The target is a tetratricopeptide repeat-containing protein from Microbacteriaceae: MLLRLLGRLDEAYEVANEAVRQARFTGDREQLLGARIRRAQVLQYQGKTDEAVVELTGCVDEARGREWTGLEAFAVQSRGKVHFDAGDYENALADMTAAVFLREKLGASPAEIQAALTAVAVVQSALEAQRASAWAPGSGSGSESRSEPNDEGGGDHA

The starting design is a 64-residue minibinder: SIEEVIEEVKKLKRLFQEAYDNASSEEEKKEVIKSRASVIAKILEEARKNGDLEVIRIVWNYML

The site is a mostly helical surface of the target. The binder's second helix lies along target residues from Ala111 to Ser125, while its third meets Lys81, Phe84, Asp85, Tyr89, Met96 and the stretch from Val122 to Ala129. All structures and binding outcomes here are computed, not measured. Each variant is built on, and compared with, the best design so far, called the parent sequence.

Q: If Leu64Ile is made in the binder, does predicted binding to the target suffer?

A: Yes, severely. Leu64, the binder's last residue, rests against the target's Ala119 and Val122, and with isoleucine there is no reliable pose. Isoleucine is similarly hydrophobic but branches closer to the backbone, which may fit poorly in this sequence.

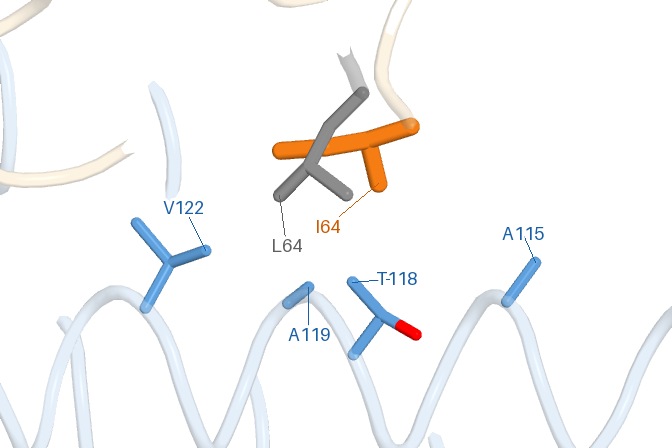
Leu64Ile, with the old side chain gray, the new one orange, and target residues Ala115, Thr118, Ala119 and Val122 blue. Throughout, dashed lines are the polar contacts of just the one model drawn; the discussion ignores those that don't recur across predictions.

Q: Is this binder improved by Trp60Phe?

A: It appears so; predicted binding improves. On the third helix, phenylalanine keeps tryptophan's contacts with the target's Lys81, Phe84, Met96, Val122 and Val123. Binder Arg57 also gains a salt bridge to target Asp85, and binder Val59 reaches target Val122. The smaller ring may let the helix settle better against this largely hydrophobic pocket. Trp60Phe is carried forward.

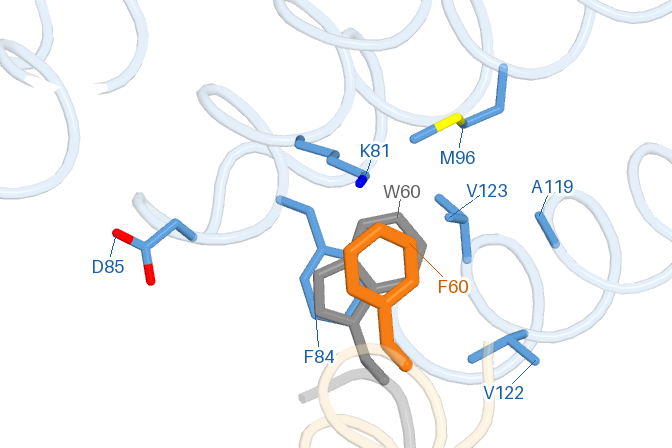
Trp60Phe among target residues including Lys81, Phe84, Met96, Val122 and Val123.

Q: Should the Arg57Lys variant be considered a downgrade from the parent sequence?

A: No, it is predicted to be essentially a lateral move. Arg57, on the third helix, lies against target Phe84, pairs with Asp85, and hydrogen-bonds to Tyr89 and the backbone of Phe84 and Asp85. Lysine keeps only the Phe84 packing, so those polar bonds seem dispensable here. The parent sequence retains arginine.

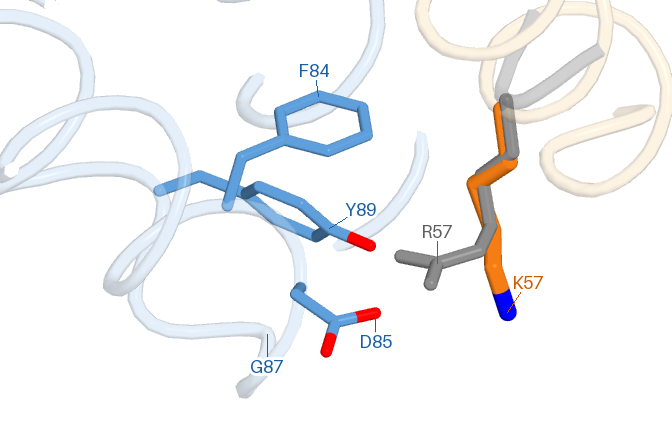
Arg57Lys beside target residues Phe84, Asp85, Gly87 and Tyr89.

Q: If Met63Leu goes into the binder, is the modelled complex more or less stable?

A: Much less stable. Neither side chain at this third-helix position touches the target consistently, yet the binder shifts. Its Ile33, Leu53 and Ile56 lose contact with the target's Ala111, Tyr89 and Ser125, respectively. Methionine may support the interface indirectly, though its target contacts do not show how.

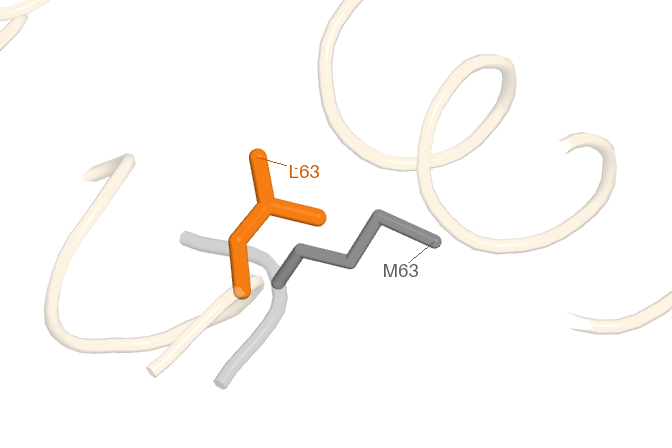
Met63Leu, with no target residue near enough to draw.

Q: Is the Arg57Leu variant expected to keep, gain or lose binding?

A: It is likely to lose a great deal. Arginine's network with the target's Phe84, Asp85 and Tyr89 disappears, and the binder adopts another pose, where leucine only grazes target Met1. Since lysine is tolerated, a long, positively charged side chain probably suits this spot near the acidic Asp85.

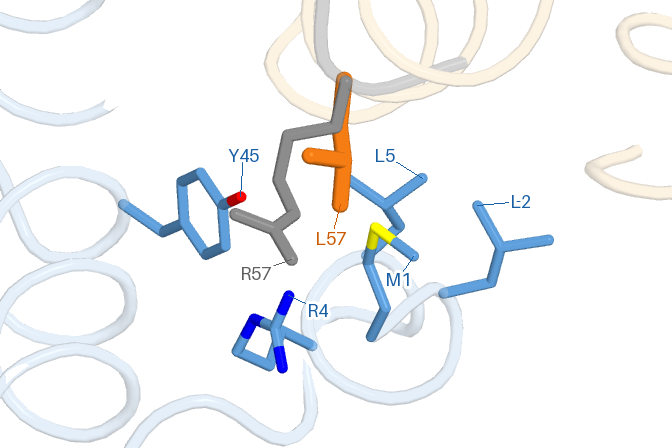
Arg57Leu, with the old binder laid onto the new pose, near target residues Met1, Leu2, Arg4, Leu5 and Tyr45.

Q: Does the variant combining Arg57Lys and Leu64Gln lose or gain affinity relative to the parent sequence?

A: Its predicted affinity falls sharply. No dependable pose remains to show binder residue 57 on target Phe84, or residue 64 on Ala119 and Val122. Arg57Lys alone changes little, so suspicion falls on placing a polar amide against that nonpolar patch.

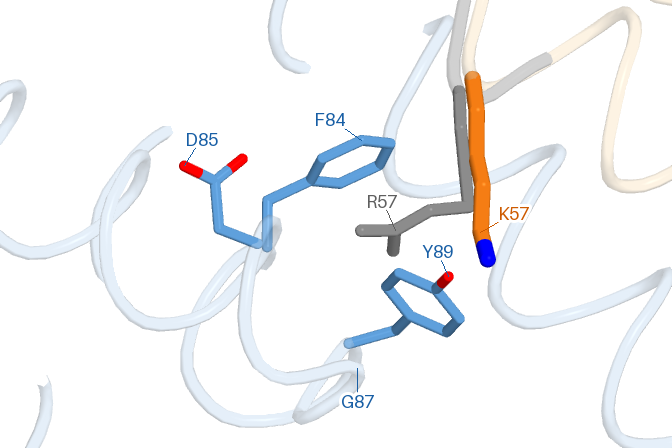
Arg57Lys in the paired variant, with target residues Phe84, Asp85, Gly87 and Tyr89.

Q: If Ala37Leu is made, does binding suffer?

A: Yes, it is predicted to suffer badly. Ala37, on the binder's second helix, just brushes the target's Gln114 and Thr118, and the leucine variant cannot be placed with confidence. A light contact need not mean spare room: the helices may be too close here for a larger side chain.

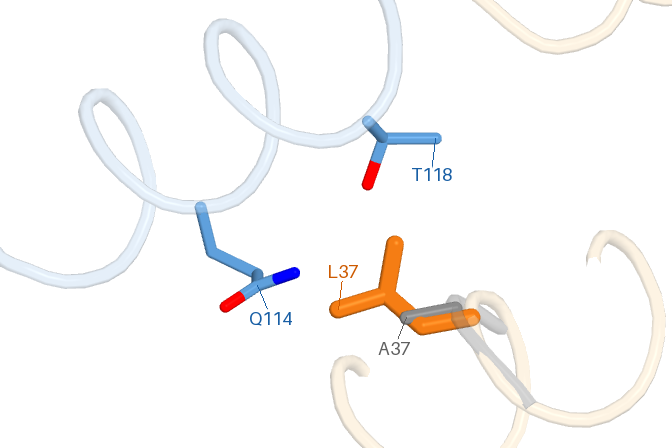
Ala37Leu, laid onto the earlier design's pose, beside target residues Gln114 and Thr118.

Q: Is the binder improved by Ala37Leu together with Met63Leu?

A: It appears not; computed binding is far worse. One edit adds bulk opposite the target's Gln114 and Thr118, the other alters a residue with no lasting target contact, and no convincing pose emerges. Each is damaging alone, and neither rescues the other.

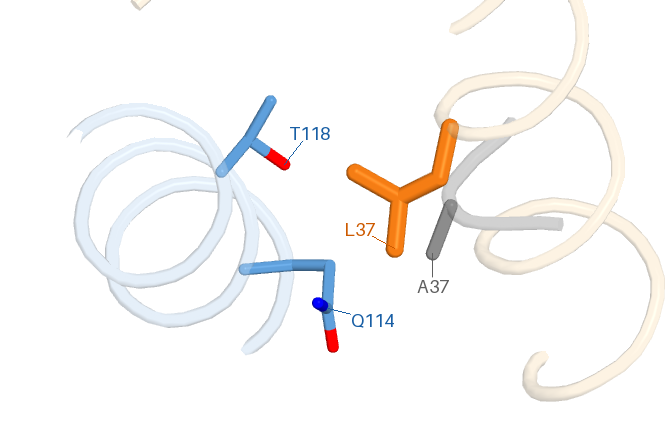
Ala37Leu in the paired variant, with target residues Gln114 and Thr118.

Q: Should we regard the Leu64Gln variant as a downgrade?

A: Yes, a large predicted downgrade. Leucine covers the target's Ala119 and Val122, whereas glutamine leaves the binder without a trustworthy placement. Those target side chains offer an amide no hydrogen-bond partner, a plausible cause. This edit alone could account for the loss seen when it accompanies Arg57Lys.

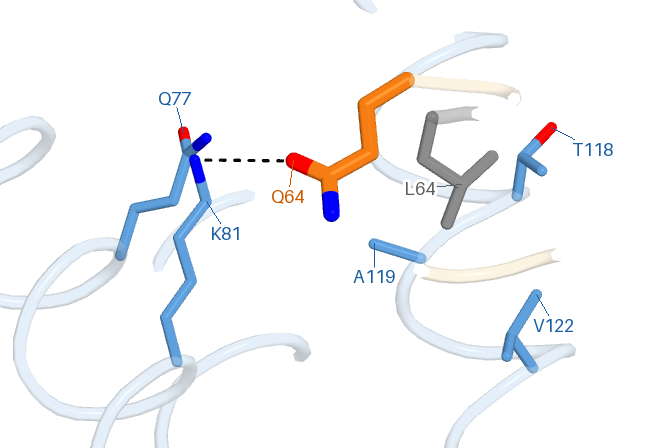
Leu64Gln with target residues Gln77, Lys81, Thr118, Ala119 and Val122.

Q: If Arg57Lys and Met63Leu both go in, is the complex more or less stable?

A: Less stable, by prediction. Lys57 stays against target Phe84 but lacks arginine's hydrogen bonds and salt bridge, while residue 63 still has no persistent target partner. The single edits point to Met63Leu as the likelier cause. The contacts do not explain why the pair fares less badly than Met63Leu alone.

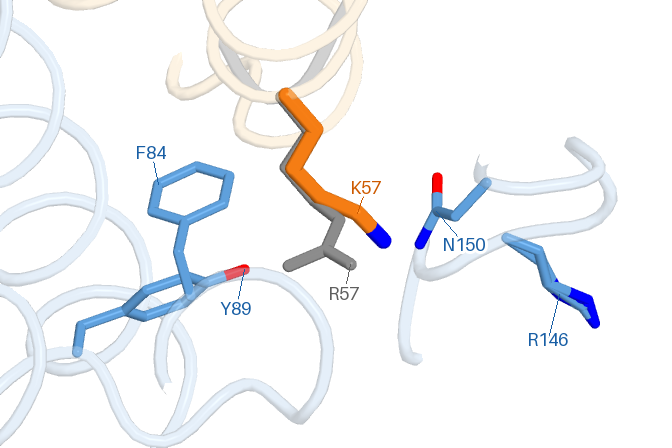
Arg57Lys, with the old binder laid onto the new pose, near target residues Phe84, Tyr89, Arg146 and Asn150.

Q: Should we expect the Phe60Val variant to keep, gain or lose binding?

A: A heavy loss is expected. Phe60 occupies the pocket formed by the target's Lys81, Phe84, Met96, Val122 and Val123, and valine yields no credible pose. Both tryptophan and phenylalanine reach these residues, so valine is probably too short to fill the space.

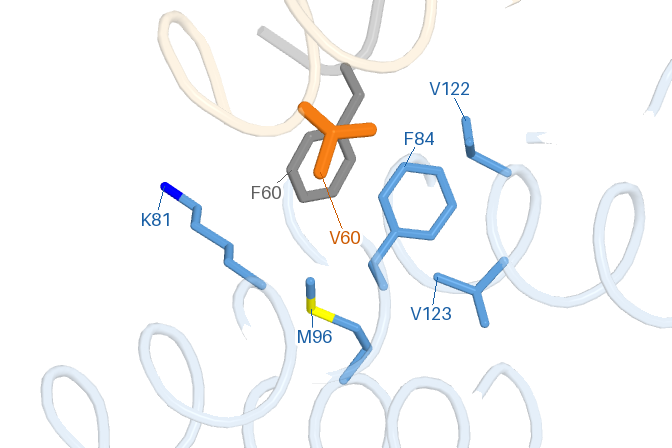
Phe60Val among target residues Lys81, Phe84, Met96, Val122 and Val123.

Q: Does the variant with Leu44Gln and Leu64Ile lose or gain affinity?

A: It gains predicted affinity. On the second helix, Leu44 lies against the target's Ala121, Val122 and Ser125; glutamine keeps the Val122 contact and hydrogen-bonds to Ser125. Ile64 keeps target Ala119, leaves Val122 and adds a backbone hydrogen bond to Lys81. Elsewhere, binder Arg48 meets target Ser125, while binder Ile33 and Val59 part from target Gln114 and Val122, respectively.

An amide plausibly suits the boundary between a valine and a serine, but Leu44Gln is not tested alone, so neither edit can take the credit. Leu64Ile is very harmful in the starting design, which suggests that its effect depends on residue 44, residue 60 or both. Both edits are carried forward.

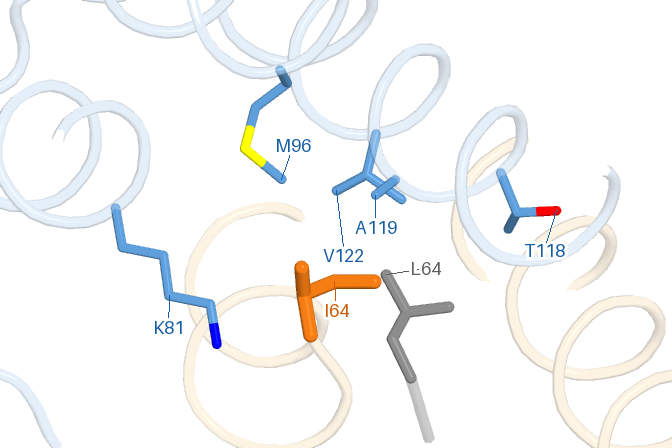
Leu64Ile in the paired variant, with target residues Lys81, Met96, Thr118, Ala119 and Val122.

Q: If Ile64Asp is made, does predicted binding suffer?

A: Yes, greatly. Isoleucine's packing against target Ala119 and backbone hydrogen bond to Lys81 give way to a salt bridge with Lys81, in a different pose. The charge pair apparently cannot replace the hydrophobic contact, consistent with the result for glutamine here.

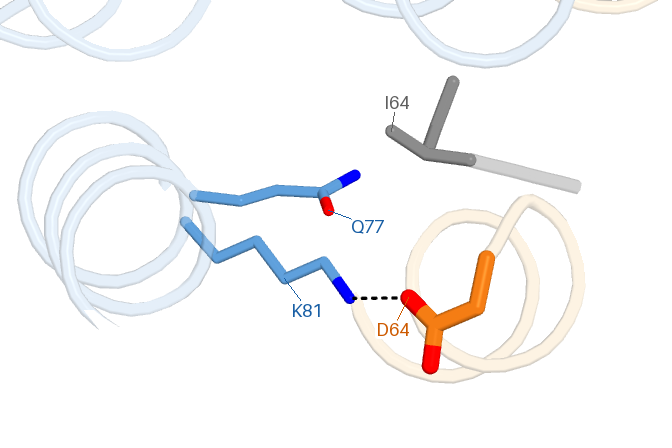
Ile64Asp, with the old binder laid onto the new pose, near target residues Gln77 and Lys81.

Q: Is the binder improved by Ala37Gln with Arg57Phe?

A: It appears not; modelled binding worsens drastically. In the parent sequence, Ala37 now nestles against the target's Gln114 and Ala115, and Arg57 hydrogen-bonds to Tyr89 and the backbone of Phe84 and Asp85. The variant has no reliable pose. Crowding at 37 and loss of charge at 57 both fit earlier results, but their effects cannot be separated here.

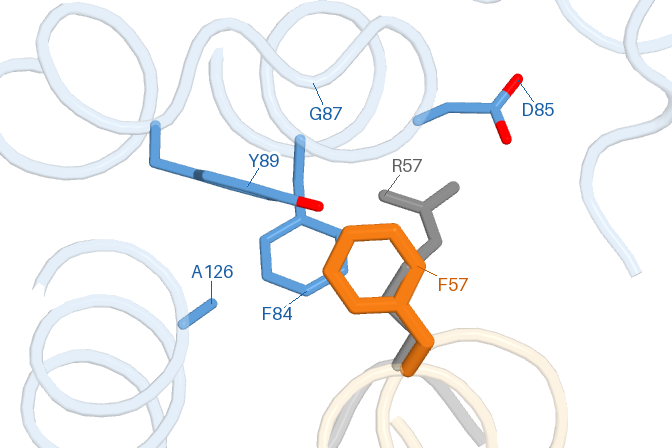
Arg57Phe, laid onto the earlier design's pose, with target residues Phe84, Asp85, Gly87, Tyr89 and Ala126.

Q: Does the Ile56Ser variant count as a downgrade from the parent sequence?

A: Yes, a steep one is predicted. Ile56, on the third helix, presses against the target's Val122, Ser125 and Ala126, and with serine the binder's placement becomes uncertain. A small polar side chain probably leaves this mostly nonpolar surface poorly covered.

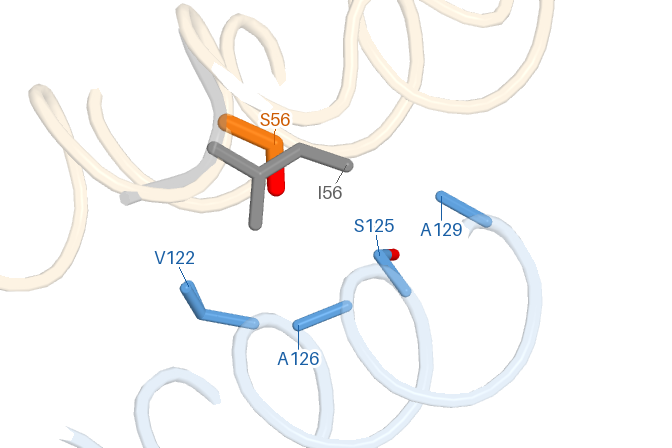
Ile56Ser, laid onto the earlier design's pose, with target residues Val122, Ser125, Ala126 and Ala129.

Q: If Lys30Ser goes into the binder, is the complex more or less stable?

A: It is computed to be more stable. Lys30, on the second helix, skims the target's Ser109 and Ala111, and serine skims only Ala111. Such faint contacts do not explain the gain, although removing a long, charged side chain from the rim might ease the fit. Lys30Ser is carried forward.

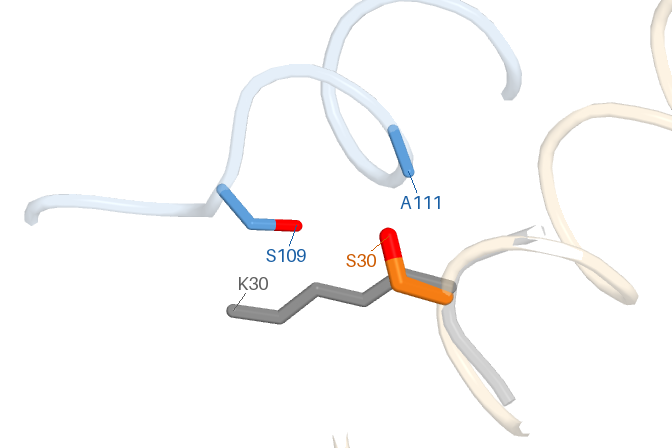
Lys30Ser beside target residues Ser109 and Ala111.

Q: Is the variant with Ile40Trp and Met63Asp expected to keep, gain or lose binding?

A: It is expected to lose heavily. Ile40, on the second helix, sits against target Thr118, while Met63 has no regular target contact; with both replaced, no dependable pose is found. Tryptophan may be too bulky, and aspartate may disturb a position already sensitive to leucine. Either or both could be responsible.

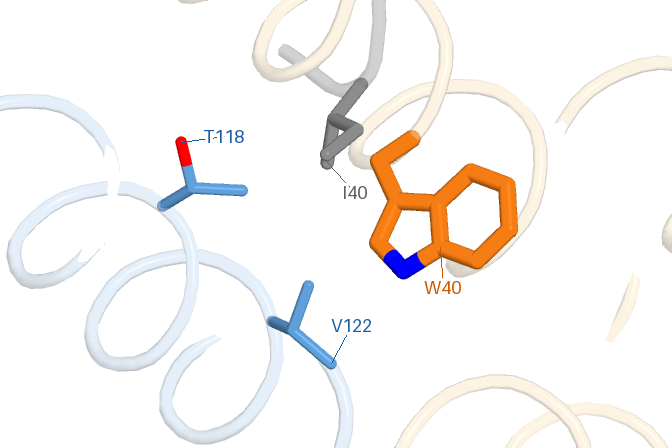
Ile40Trp beside target residues Thr118 and Val122.

Q: Does the Gln17Arg variant lose or gain affinity relative to the parent sequence?

A: Neither; predicted affinity is about the same. Residue 17 lies on the binder's first helix, and neither side chain engages the target steadily, so the added charge presumably has little to act on. The edit is not kept.

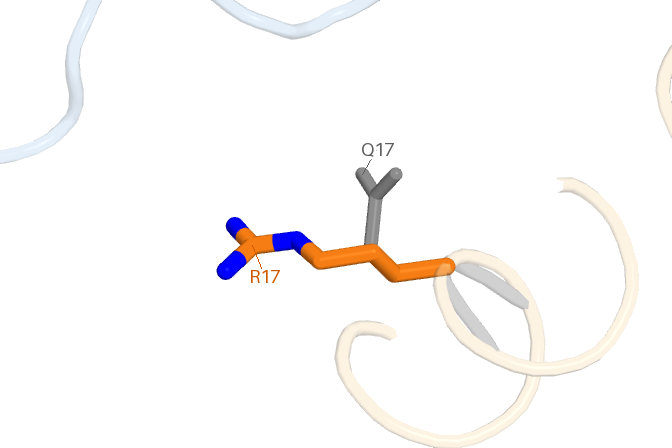
Gln17Arg, with the old binder laid onto the new pose and no target residue near enough to draw.

The best design carries Lys30Ser, Leu44Gln, Trp60Phe and Leu64Ile. It has a confidently modelled interface and is predicted to bind far better than the starting design.

Its sequence is: SIEEVIEEVKKLKRLFQEAYDNASSEEEKSEVIKSRASVIAKIQEEARKNGDLEVIRIVFNYMI

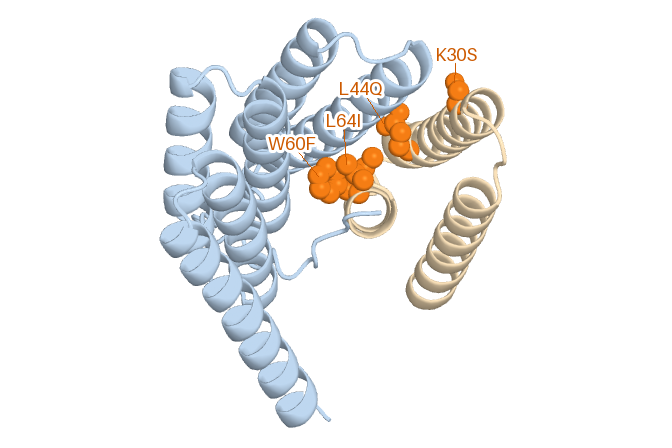
The whole final complex, with the target pale blue, the binder pale orange and the side chains that differ from the start as orange spheres.

The predictions favor a binder that covers the target's surface around Phe84 and Val122 with hydrophobic side chains. That means an aromatic ring at binder position 60, preferably phenylalanine, isoleucine at 56, and leucine or isoleucine at 64, depending on the surrounding sequence. Along the second helix, they favor a small residue at 37, with Ile33 and Ile40 packing on either side.

Around this core, they favor a long, positive side chain at 57, near target Asp85, and serine over lysine at 30. Glutamine at 44, hydrogen-bonded to target Ser125, is favored in combination with Ile64. Binder Leu53 against target Tyr89, Lys34 against Ala111, and Arg48 in a salt bridge with Glu128 complete the interface, though no edit tests them.

The predictions argue against polar or acidic residues at 64, serine at 56, a short side chain at 60, bulk at 37 and hydrophobic replacements at 57. They also favor keeping Met63, even though it has no steady contact with the target.